Interviewer: What is the target, and where on it does the binder sit? The sequences are these.
Target: MRPTTFECLLAHFAGTPMLPIEAVAKYLDIDKDTLISKIHRRKISFTYFRATDGQKGKKFVMVADLADHIDNCREKALEQMAKFPSFAATSEENNSKSE
Starting design, an antibody Fv: VH: EVKLHQSGAELVNPGASVKISCKAPGYTNIYDDIEWVKQRPGHGLEWIGEINLYNGETNYNEKFKDKATFTADTSSNTAYMQLSSLTSDDSAVYYCAKNNVKYWGQGTTVTVSS VL: DIELTQSPSSMYASLGERVTITCKASQDINGLLNWFQQKPGKSPKTLIYHASELADGVPSRFSGSGSGQDYSLIISSLEFEDMGIYYCLQAAAFPSTFGGGTKLELK

Modelled complex:
């Protein structure tokens, strides 16, 4: 039995429940400023919050929310693959796994 | 540092169509959107819309949805914009841009003969 | 659409002068405002990202400030190469929109 995406991320990030947005950007291979813009434009399914008062507070993302995002990206990729005849047949055989 | 390379200048007849390319460096990931911007002399800048290079998803400014059509070739990391039913109002410099208009292409001049 | 109003539309300034250009948004854009410079015949160059973050390779004499609806671009000591047109852009809502531009000329 494979661990969930959340369990894998938690293990990778030393058990912390939330991550600095810089670490999330690095993990996803996206420019931090672009990530922030995409969050505000609702192009990314997770959001950030500040754990301290004020506009200068460091931005954090919950590991659970990052895990859900990764799972959603996998689902979208599988849907795109299913649009091709060869992938449609193969996708039904492989659709039992989660990421 | 990021260099976007656009296709060359176009001189076209009214009523025709033109297709402009924009090649991005590196590999494509799911976050790679290419945006298009129009600049007419004396009219400033207008955001036309965007396309995701990875999955081809588009988002058009309502003003341009009947004028512009975006496509992408993920294997060559290239975005395309086709402008249809050209009029003199479409004579402009067209830019592609990346990372929420942080990096700009060199521009493609389109001139519609009058 | 979010309207951006730049002021002034054009200005003259002397070398070494402090220059301030403003951009007012029709609604709160939460700091999601970029500034860029365009020189004649050239593509635009991004100066400031997200209201106050200086882009790579941009001289430190450039700075940005503001929040909500009111934003400013500041050149602390004008240099000859700073001549050109300056634009603001909001990235908070679709469609992205630009200010009308500010033409900066040397006296």
């Amino acid at each position: 039995m494979r661990p969930t995406t959340f369990e894998c991320l938690l293990a990778h990030f030393a058990g912390t429940p939330m991550l600095p947005i810089e670490a999330v950007a690095k993990y996803l291979d996206i420019d931090k400023d672009t990530l922030i813009s995409k969050i505000h434009r609702r192009k990314i399914s997770f959001t950030y919050f500040r754990a301290t008062d004020g506009q200068k507070g460091k931005k954090f993302v919950m590991v659970a929310d990052l895990a859900d995002h990764i799972d959603n990206c996998r689902e979208k990729a599988l849907e795109q693959m299913a649009k091709f005849p060869s992938f449609a047949a193969t996708s039904e055989e492989n659709n039992s796994k989660s990421e | 540092e990021v260099k976007l390379h656009q296709s060359g200048a176009e001189l076209v007849n009214p009523g025709a169509s033109v297709k402009i390319s924009c090649k991005a460096p590196g590999y494509t990931n799911i976050y790679d959107d290419i945006e298009w911007v129009k600049q007419r002399p004396g009219h400033g800048l207008e955001w036309i819309g965007e396309i995701n290079l990875y999955n081809g998803e588009t988002n058009y400014n309502e003003k341009f949805k009947d004028k512009a059509t975006f496509t992408a070739d993920t294997s060559s990391n290239t975005a395309y914009m086709q402008l249809s039913s050209l009029t003199s109002d479409d004579s402009a410099v067209y830019y592609c841009a990346k990372n929420n208009v942080k990096y700009w292409g060199q521009g493609t001049t389109v001139t519609v003969s009058s | 659409d979010i309207e951006l109003t730049q002021s002034p539309s054009s200005m003259y300034a002397s070398l070494g002068e402090r220059v301030t250009i403003t951009c007012k948004a029709s609604q709160d854009i939460n700091g999601l405002l970029n500034w860029f410079q365009q020189k004649p015949g050239k593509s635009p160059k991004t100066l400031i990202y997200h209201a106050s973050e200086l882009a790579d390779g941009v001289p430190s004499r450039f700075s940005g400030s503001g929040s909500g609806q009111d934003y400013s671009l500041i050149i602390s000591s004008l240099e000859f190469e700073d001549m050109g047109i300056y634009y603001c852009l909001q990235a908070a809502a679709f469609p992205s929109t630009f200010g009308g531009g500010t033409k900066l000329e040397l006296k």

Designer: The target is a helix-turn-helix domain-containing protein from Pseudomonadota, a fold best known for binding DNA. The site combines helix residues, among them L28, D33, T34, S37, K38, H40, R41 and H69, with loop residues D29, I30, D31, K43 and I44. Acidic, basic and greasy side chains therefore lie close together. Antibody residues are numbered straight along each chain. Structures and outcomes here all come from a prediction model, and no experiment has checked them. For the starting design, the model can't settle on how the antibody docks.

Interviewer: The starting design is the first baseline, then. Take S96Y in VL, in CDR-L3, which swaps a small polar residue for a large aromatic one. What happens?

Designer: Predicted binding is weaker, so the baseline stays. Neither version docks with confidence, so there are no contacts to compare. The added bulk may be unwelcome in this loop, but that is only an inference.

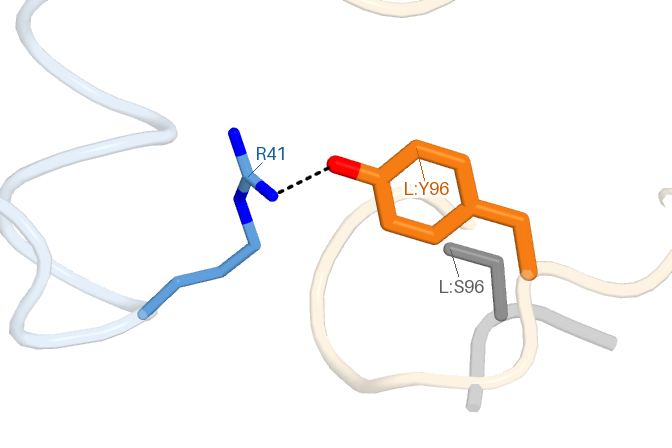
Close-up of VL S96Y, with the old side chain in gray, the new one in orange and the target's R41 in blue. In every panel, a dashed line is a polar contact in that particular model; the text follows the consensus of the predictions, so the two can differ.

Interviewer: Now VH, where N100H changes the middle of CDR-H3. Does histidine do better than asparagine?

Designer: Predicted binding is about the same, and the baseline is kept. Again there is no trustworthy pose on either side. Both side chains are polar and can hydrogen-bond, which may be why the swap costs nothing.

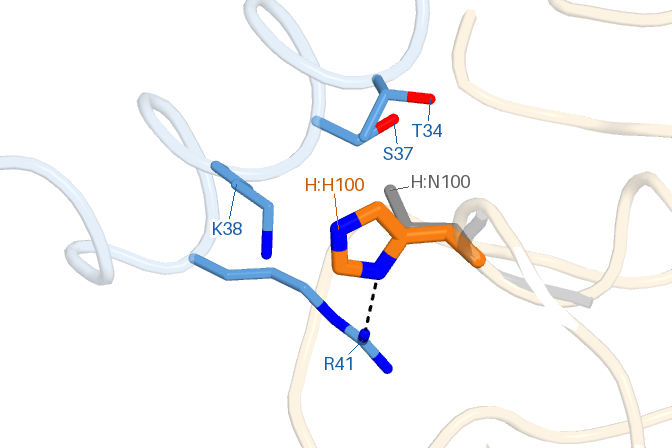
Close-up of VH N100H, with the target's T34, S37, K38 and R41.

Interviewer: The next mutant has two VH mutations: Y31F in CDR-H1, which removes a hydroxyl, and K102N in CDR-H3, which removes a positive charge. How does the pair fare?

Designer: It is predicted to bind more weakly, and it is dropped. Without a reliable pose before or after, the contacts can't say why. Losing the hydroxyl, the charge or both could be to blame, and this mutant can't separate them.

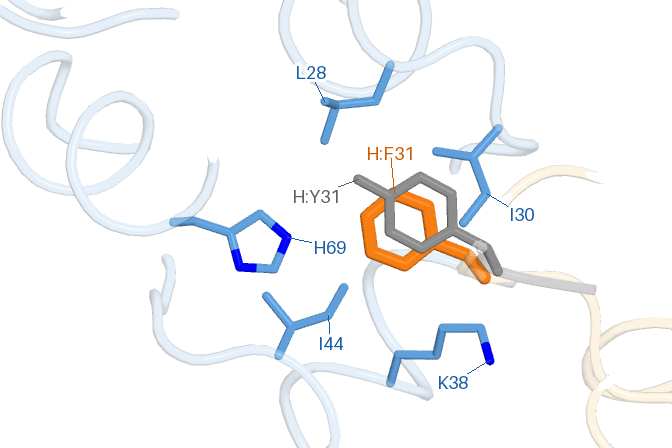
Close-up of VH Y31F, with the target's L28, I30, K38, I44 and H69.

Interviewer: And A91V in VL, a slightly larger nonpolar side chain in CDR-L3?

Designer: No real change in predicted binding, so the baseline stands. In the mutant, V91 is modelled with backbone hydrogen bonds to the target's S37 and R41; the baseline has no dependable pose to set against that. Because those bonds come from the backbone, the side chain may matter little here.

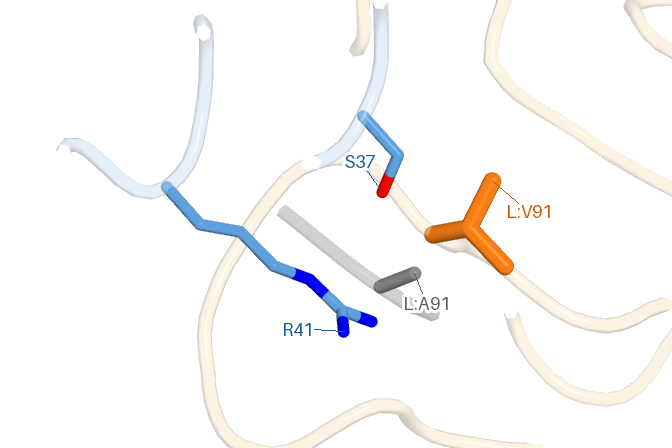
Close-up of VL A91V, with the target's S37 and R41.

Interviewer: What about N29T in VH CDR-H1, one small polar residue for another?

Designer: Predicted binding holds level, and nothing is carried forward. The docking remains uncertain with either residue. The similar size and polarity of the two may explain the tie.

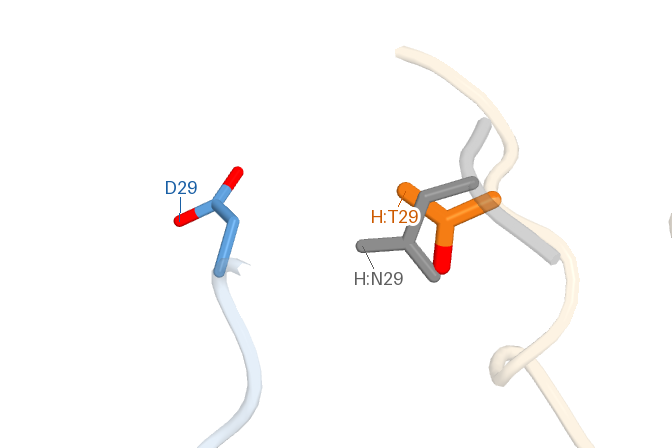
Close-up of VH N29T, with the target's D29.

Interviewer: Another VH pair, both in CDR-H1: Y27P, which gives up an aromatic ring, and Y31F again. Better or worse?

Designer: Worse: predicted binding weakens, and the baseline survives. No confident contacts exist for either version. One ring and one hydroxyl are gone, and the loss of either could plausibly hurt, but the pair doesn't show which counts.

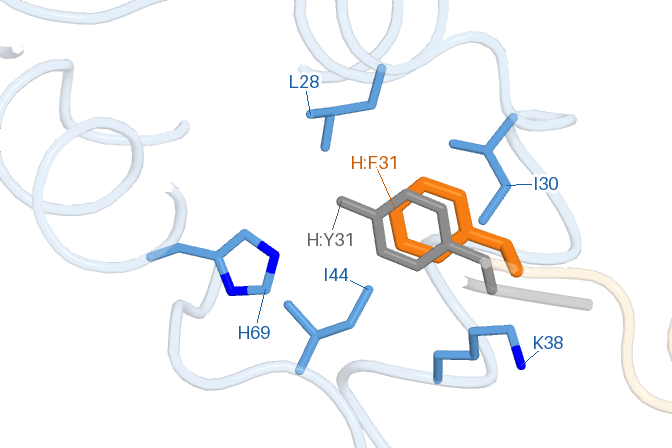
Close-up of VH Y31F from the mutant that also carries Y27P, with the target's L28, I30, K38, I44 and H69.

Interviewer: Then Y49W in VL, a framework position next to the binding loops. Does a bigger aromatic help?

Designer: It leaves predicted binding essentially unchanged, so the baseline stays put. W49 just grazes the target's D33, and there is no reliable earlier contact for comparison. One aromatic replaces another, which may be why so little shifts.

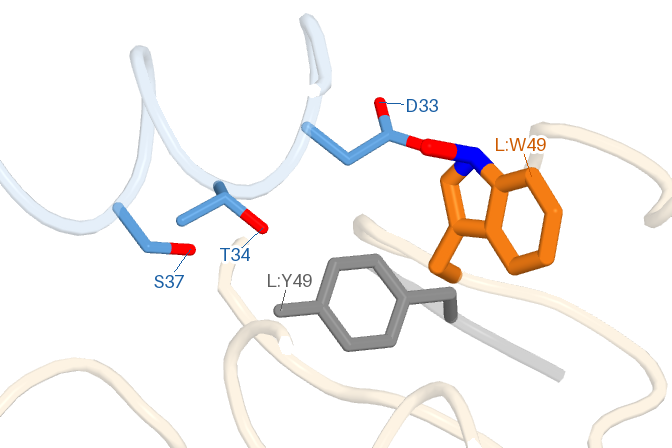
Close-up of VL Y49W, with the target's D33, T34 and S37.

Interviewer: Now two VL mutations together: N30H in CDR-L1 and A92Q in CDR-L3. What does the mutant do?

Designer: Predicted binding is much stronger, and this mutant becomes the baseline. The starting design had no settled pose; now both new residues meet the target's H40. H30 lies against it, while Q92 does the same and also hydrogen-bonds to it. An aromatic and a polar side chain plausibly suit a histidine, though the pair can't tell us how much each contributes.

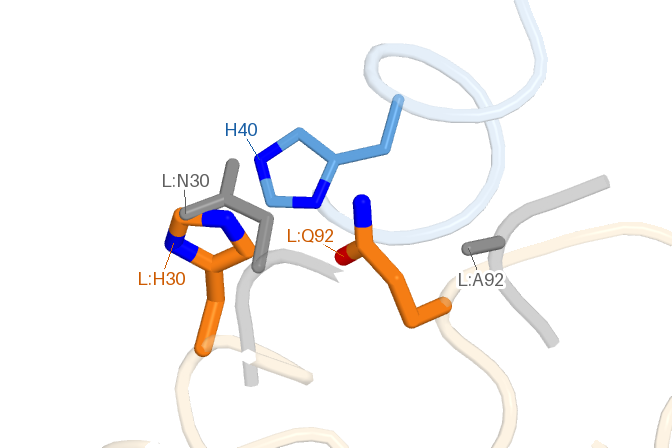
Close-up of VL N30H and A92Q, with the target's H40.

Interviewer: On that new baseline, N99S shortens a polar side chain in VH CDR-H3. Is that a gain or a loss?

Designer: A gain: predicted binding is stronger, and S99 is carried forward. Yet N99 hydrogen-bonds to the target's D31, whereas S99 only brushes D31 and T34. The contacts alone don't explain the improvement.

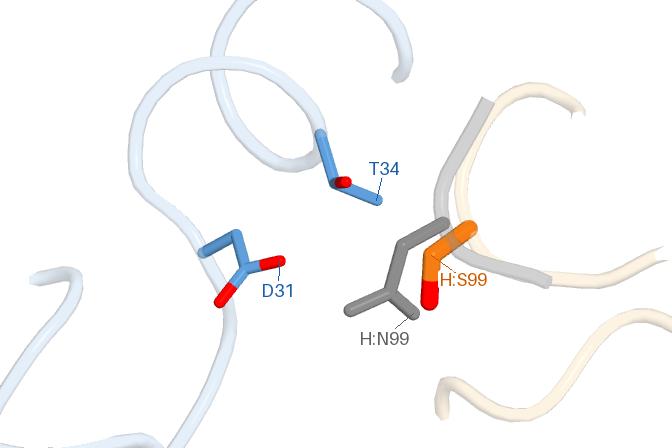
Close-up of VH N99S, with the target's D31 and T34.

Interviewer: Back to VH CDR-H1 with Y27G and Y31Q, so both tyrosines go. What follows?

Designer: Predicted binding becomes much weaker, and the baseline is unchanged. There, Y27 hydrogen-bonds to the target's D29. Y31 rests against L28, I30, I44 and H69, hydrogen-bonds to H69, and makes a backbone hydrogen bond to K38. The mutant loses its confident pose altogether. Neither replacement has an aromatic ring, a likely part of the problem, but the blame is shared.

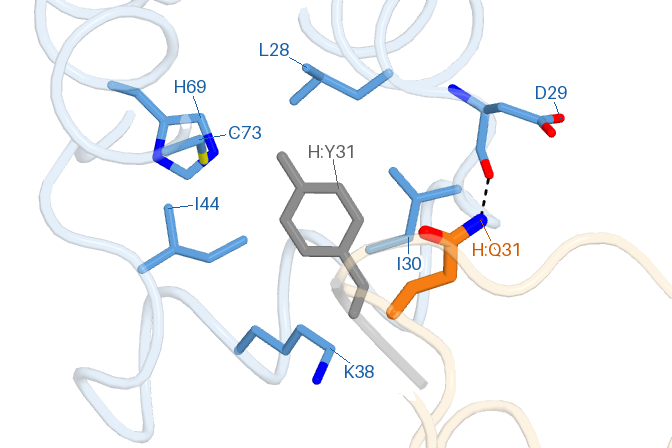
Close-up of VH Y31Q from the mutant that also carries Y27G, with the target's L28, D29, I30, K38, I44, H69 and C73.

Interviewer: Can Y31 be tested alone? Y31T keeps a hydroxyl but drops the ring.

Designer: It can, and predicted binding is again much weaker, so T31 is rejected. The same broad set of Y31 contacts is at stake, and the confident pose disappears with them. This time the loss belongs to position 31 by itself. A small side chain probably can't cover the greasy patch that tyrosine fills.

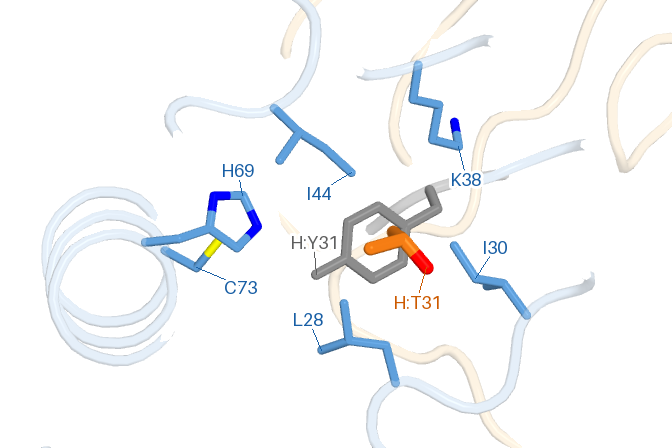
Close-up of VH Y31T, with the target's L28, I30, K38, I44, H69 and C73.

Interviewer: One mutation in each chain next: N100S in VH CDR-H3 and F94W in VL CDR-L3. How do they do together?

Designer: Badly, with predicted binding much weaker and the baseline retained. Before the change, N100 lightly touches the target's D33, T34, S37 and R41, and F94 sits against R41 and K43. Afterwards neither position has a dependable contact. A shorter polar side chain or a bulkier aromatic could be responsible; the pair leaves that open.

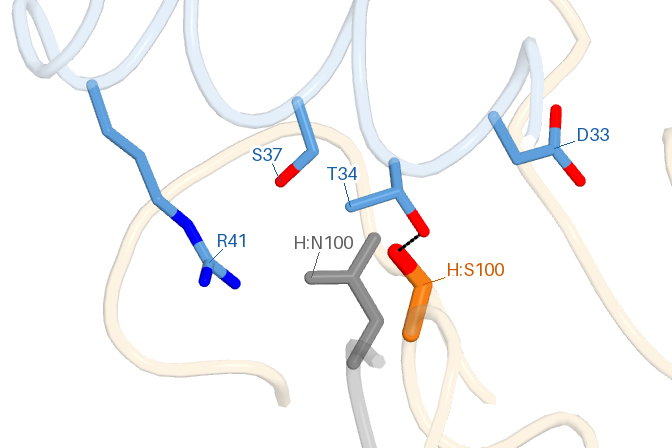
Close-up of VH N100S from the mutant that also carries VL F94W, with the target's D33, T34, S37 and R41.

Interviewer: Another cross-chain pair: T28V in VH CDR-H1 and G31D in VL CDR-L1. Do they matter?

Designer: They do: predicted binding is stronger, and both mutations join the baseline. Oddly, neither position holds a steady contact with the target before or after. Elsewhere, VH N100 now lies against the target's T34. That may contribute, but the contacts don't really account for the gain, nor do they say which mutation earns it.

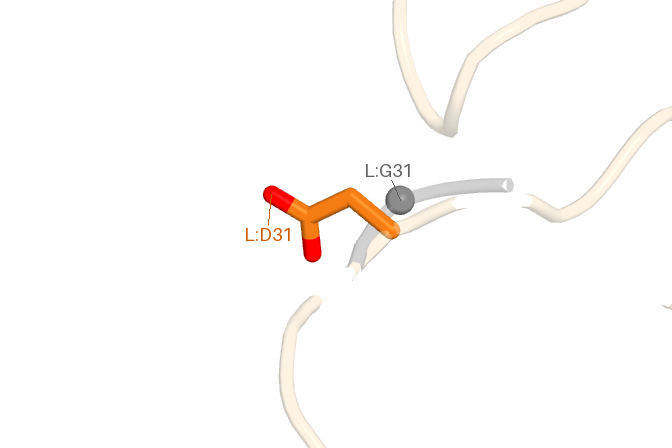
Close-up of VL G31D, where no target residue is near enough to be drawn.

Interviewer: S96Y returns, now paired with F94T, both in VL CDR-L3. Does the company change its fortunes?

Designer: No, predicted binding is weaker and the baseline stays. T94 keeps its contact with the target's R41 but loses K43. Y96 keeps the hydrogen bond to R41 that S96 makes, adds one to S37 and lies against R41. Around them, VH E50 trades a salt bridge with K43 for one with R41, VH E57 gains one with K43, and VH D33 loses its own to K43. VL A91 also gives up its backbone hydrogen bond to R41. Extra contacts at 96 evidently don't offset the rest, and the smaller, nonaromatic T94 may be part of the cost.

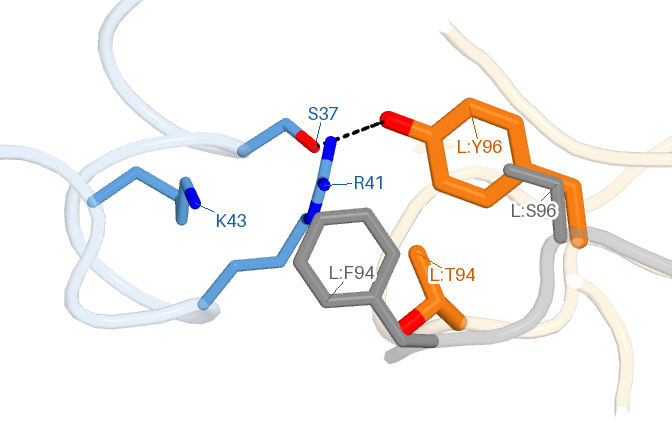
Close-up of VL F94T and S96Y, with the target's S37, R41 and K43.

Interviewer: And P95R in VL, which puts a positive charge between those two positions?

Designer: Predicted binding is much weaker, and the baseline holds. P95 only skims the target's R41, and R95 has no steady contact at all. VL F94 loses K43 and VH K102 loses its hydrogen bond to T34, while VH N100 gains one to the backbone of D33. Positive charge facing R41 and K43 is a plausible reason.

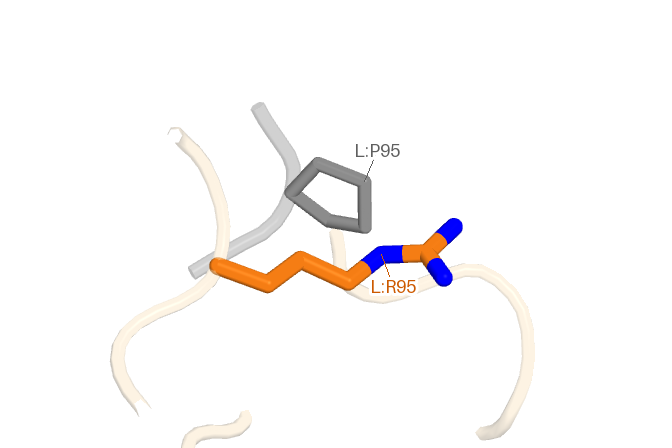
Close-up of VL P95R, where no target residue is near enough to be drawn.

Interviewer: That was the last mutant. Which design ends up best?

Designer: The baseline carrying T28V and N99S in VH with N30H, G31D and A92Q in VL. Its predicted binding is much stronger than the starting design's, and confidence in its modelled interface is moderate.
Final design: VH: EVKLHQSGAELVNPGASVKISCKAPGYVNIYDDIEWVKQRPGHGLEWIGEINLYNGETNYNEKFKDKATFTADTSSNTAYMQLSSLTSDDSAVYYCAKSNVKYWGQGTTVTVSS VL: DIELTQSPSSMYASLGERVTITCKASQDIHDLLNWFQQKPGKSPKTLIYHASELADGVPSRFSGSGSGQDYSLIISSLEFEDMGIYYCLQAQAFPSTFGGGTKLELK

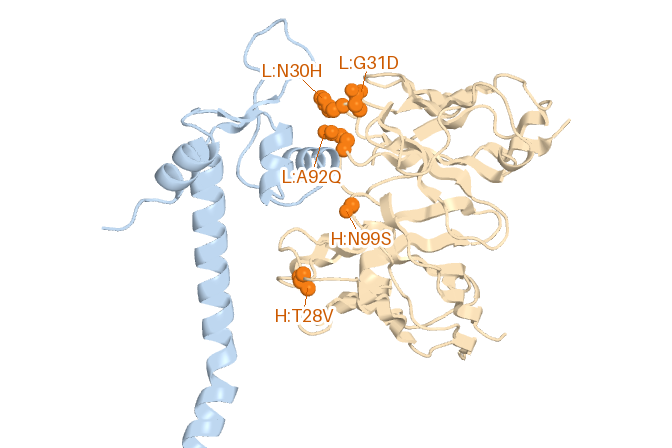
The whole final complex, with the target in pale blue, the binder in pale orange and the side chains that differ from the start as orange spheres.

Interviewer: So what does this target want from a binder?

Designer: The predictions favor tyrosine at VH 31 above all. It covers L28, I30, I44 and H69, and threonine alone there costs a great deal; glutamine and phenylalanine also fare poorly, though only in pairs. Y27, bonded to D29, looks worth keeping, with the same caution about pairs.

Charge should be matched. In the final model, VH D33 and E50 pair with the target's basic K38 and K43, while VH K102 pairs with its acidic D31 and D33. On the VL side, H30 and Q92 address H40, and F94 lies against R41 and K43. Position 96 favors a small polar serine over tyrosine, and position 95 should not carry arginine.

Some lessons stay open. VH 29 and 100 tolerate a polar swap in the starting design, where no pose is certain. S99, V28 and D31 of VL come with gains the contacts don't explain, so they are better kept than copied as rules.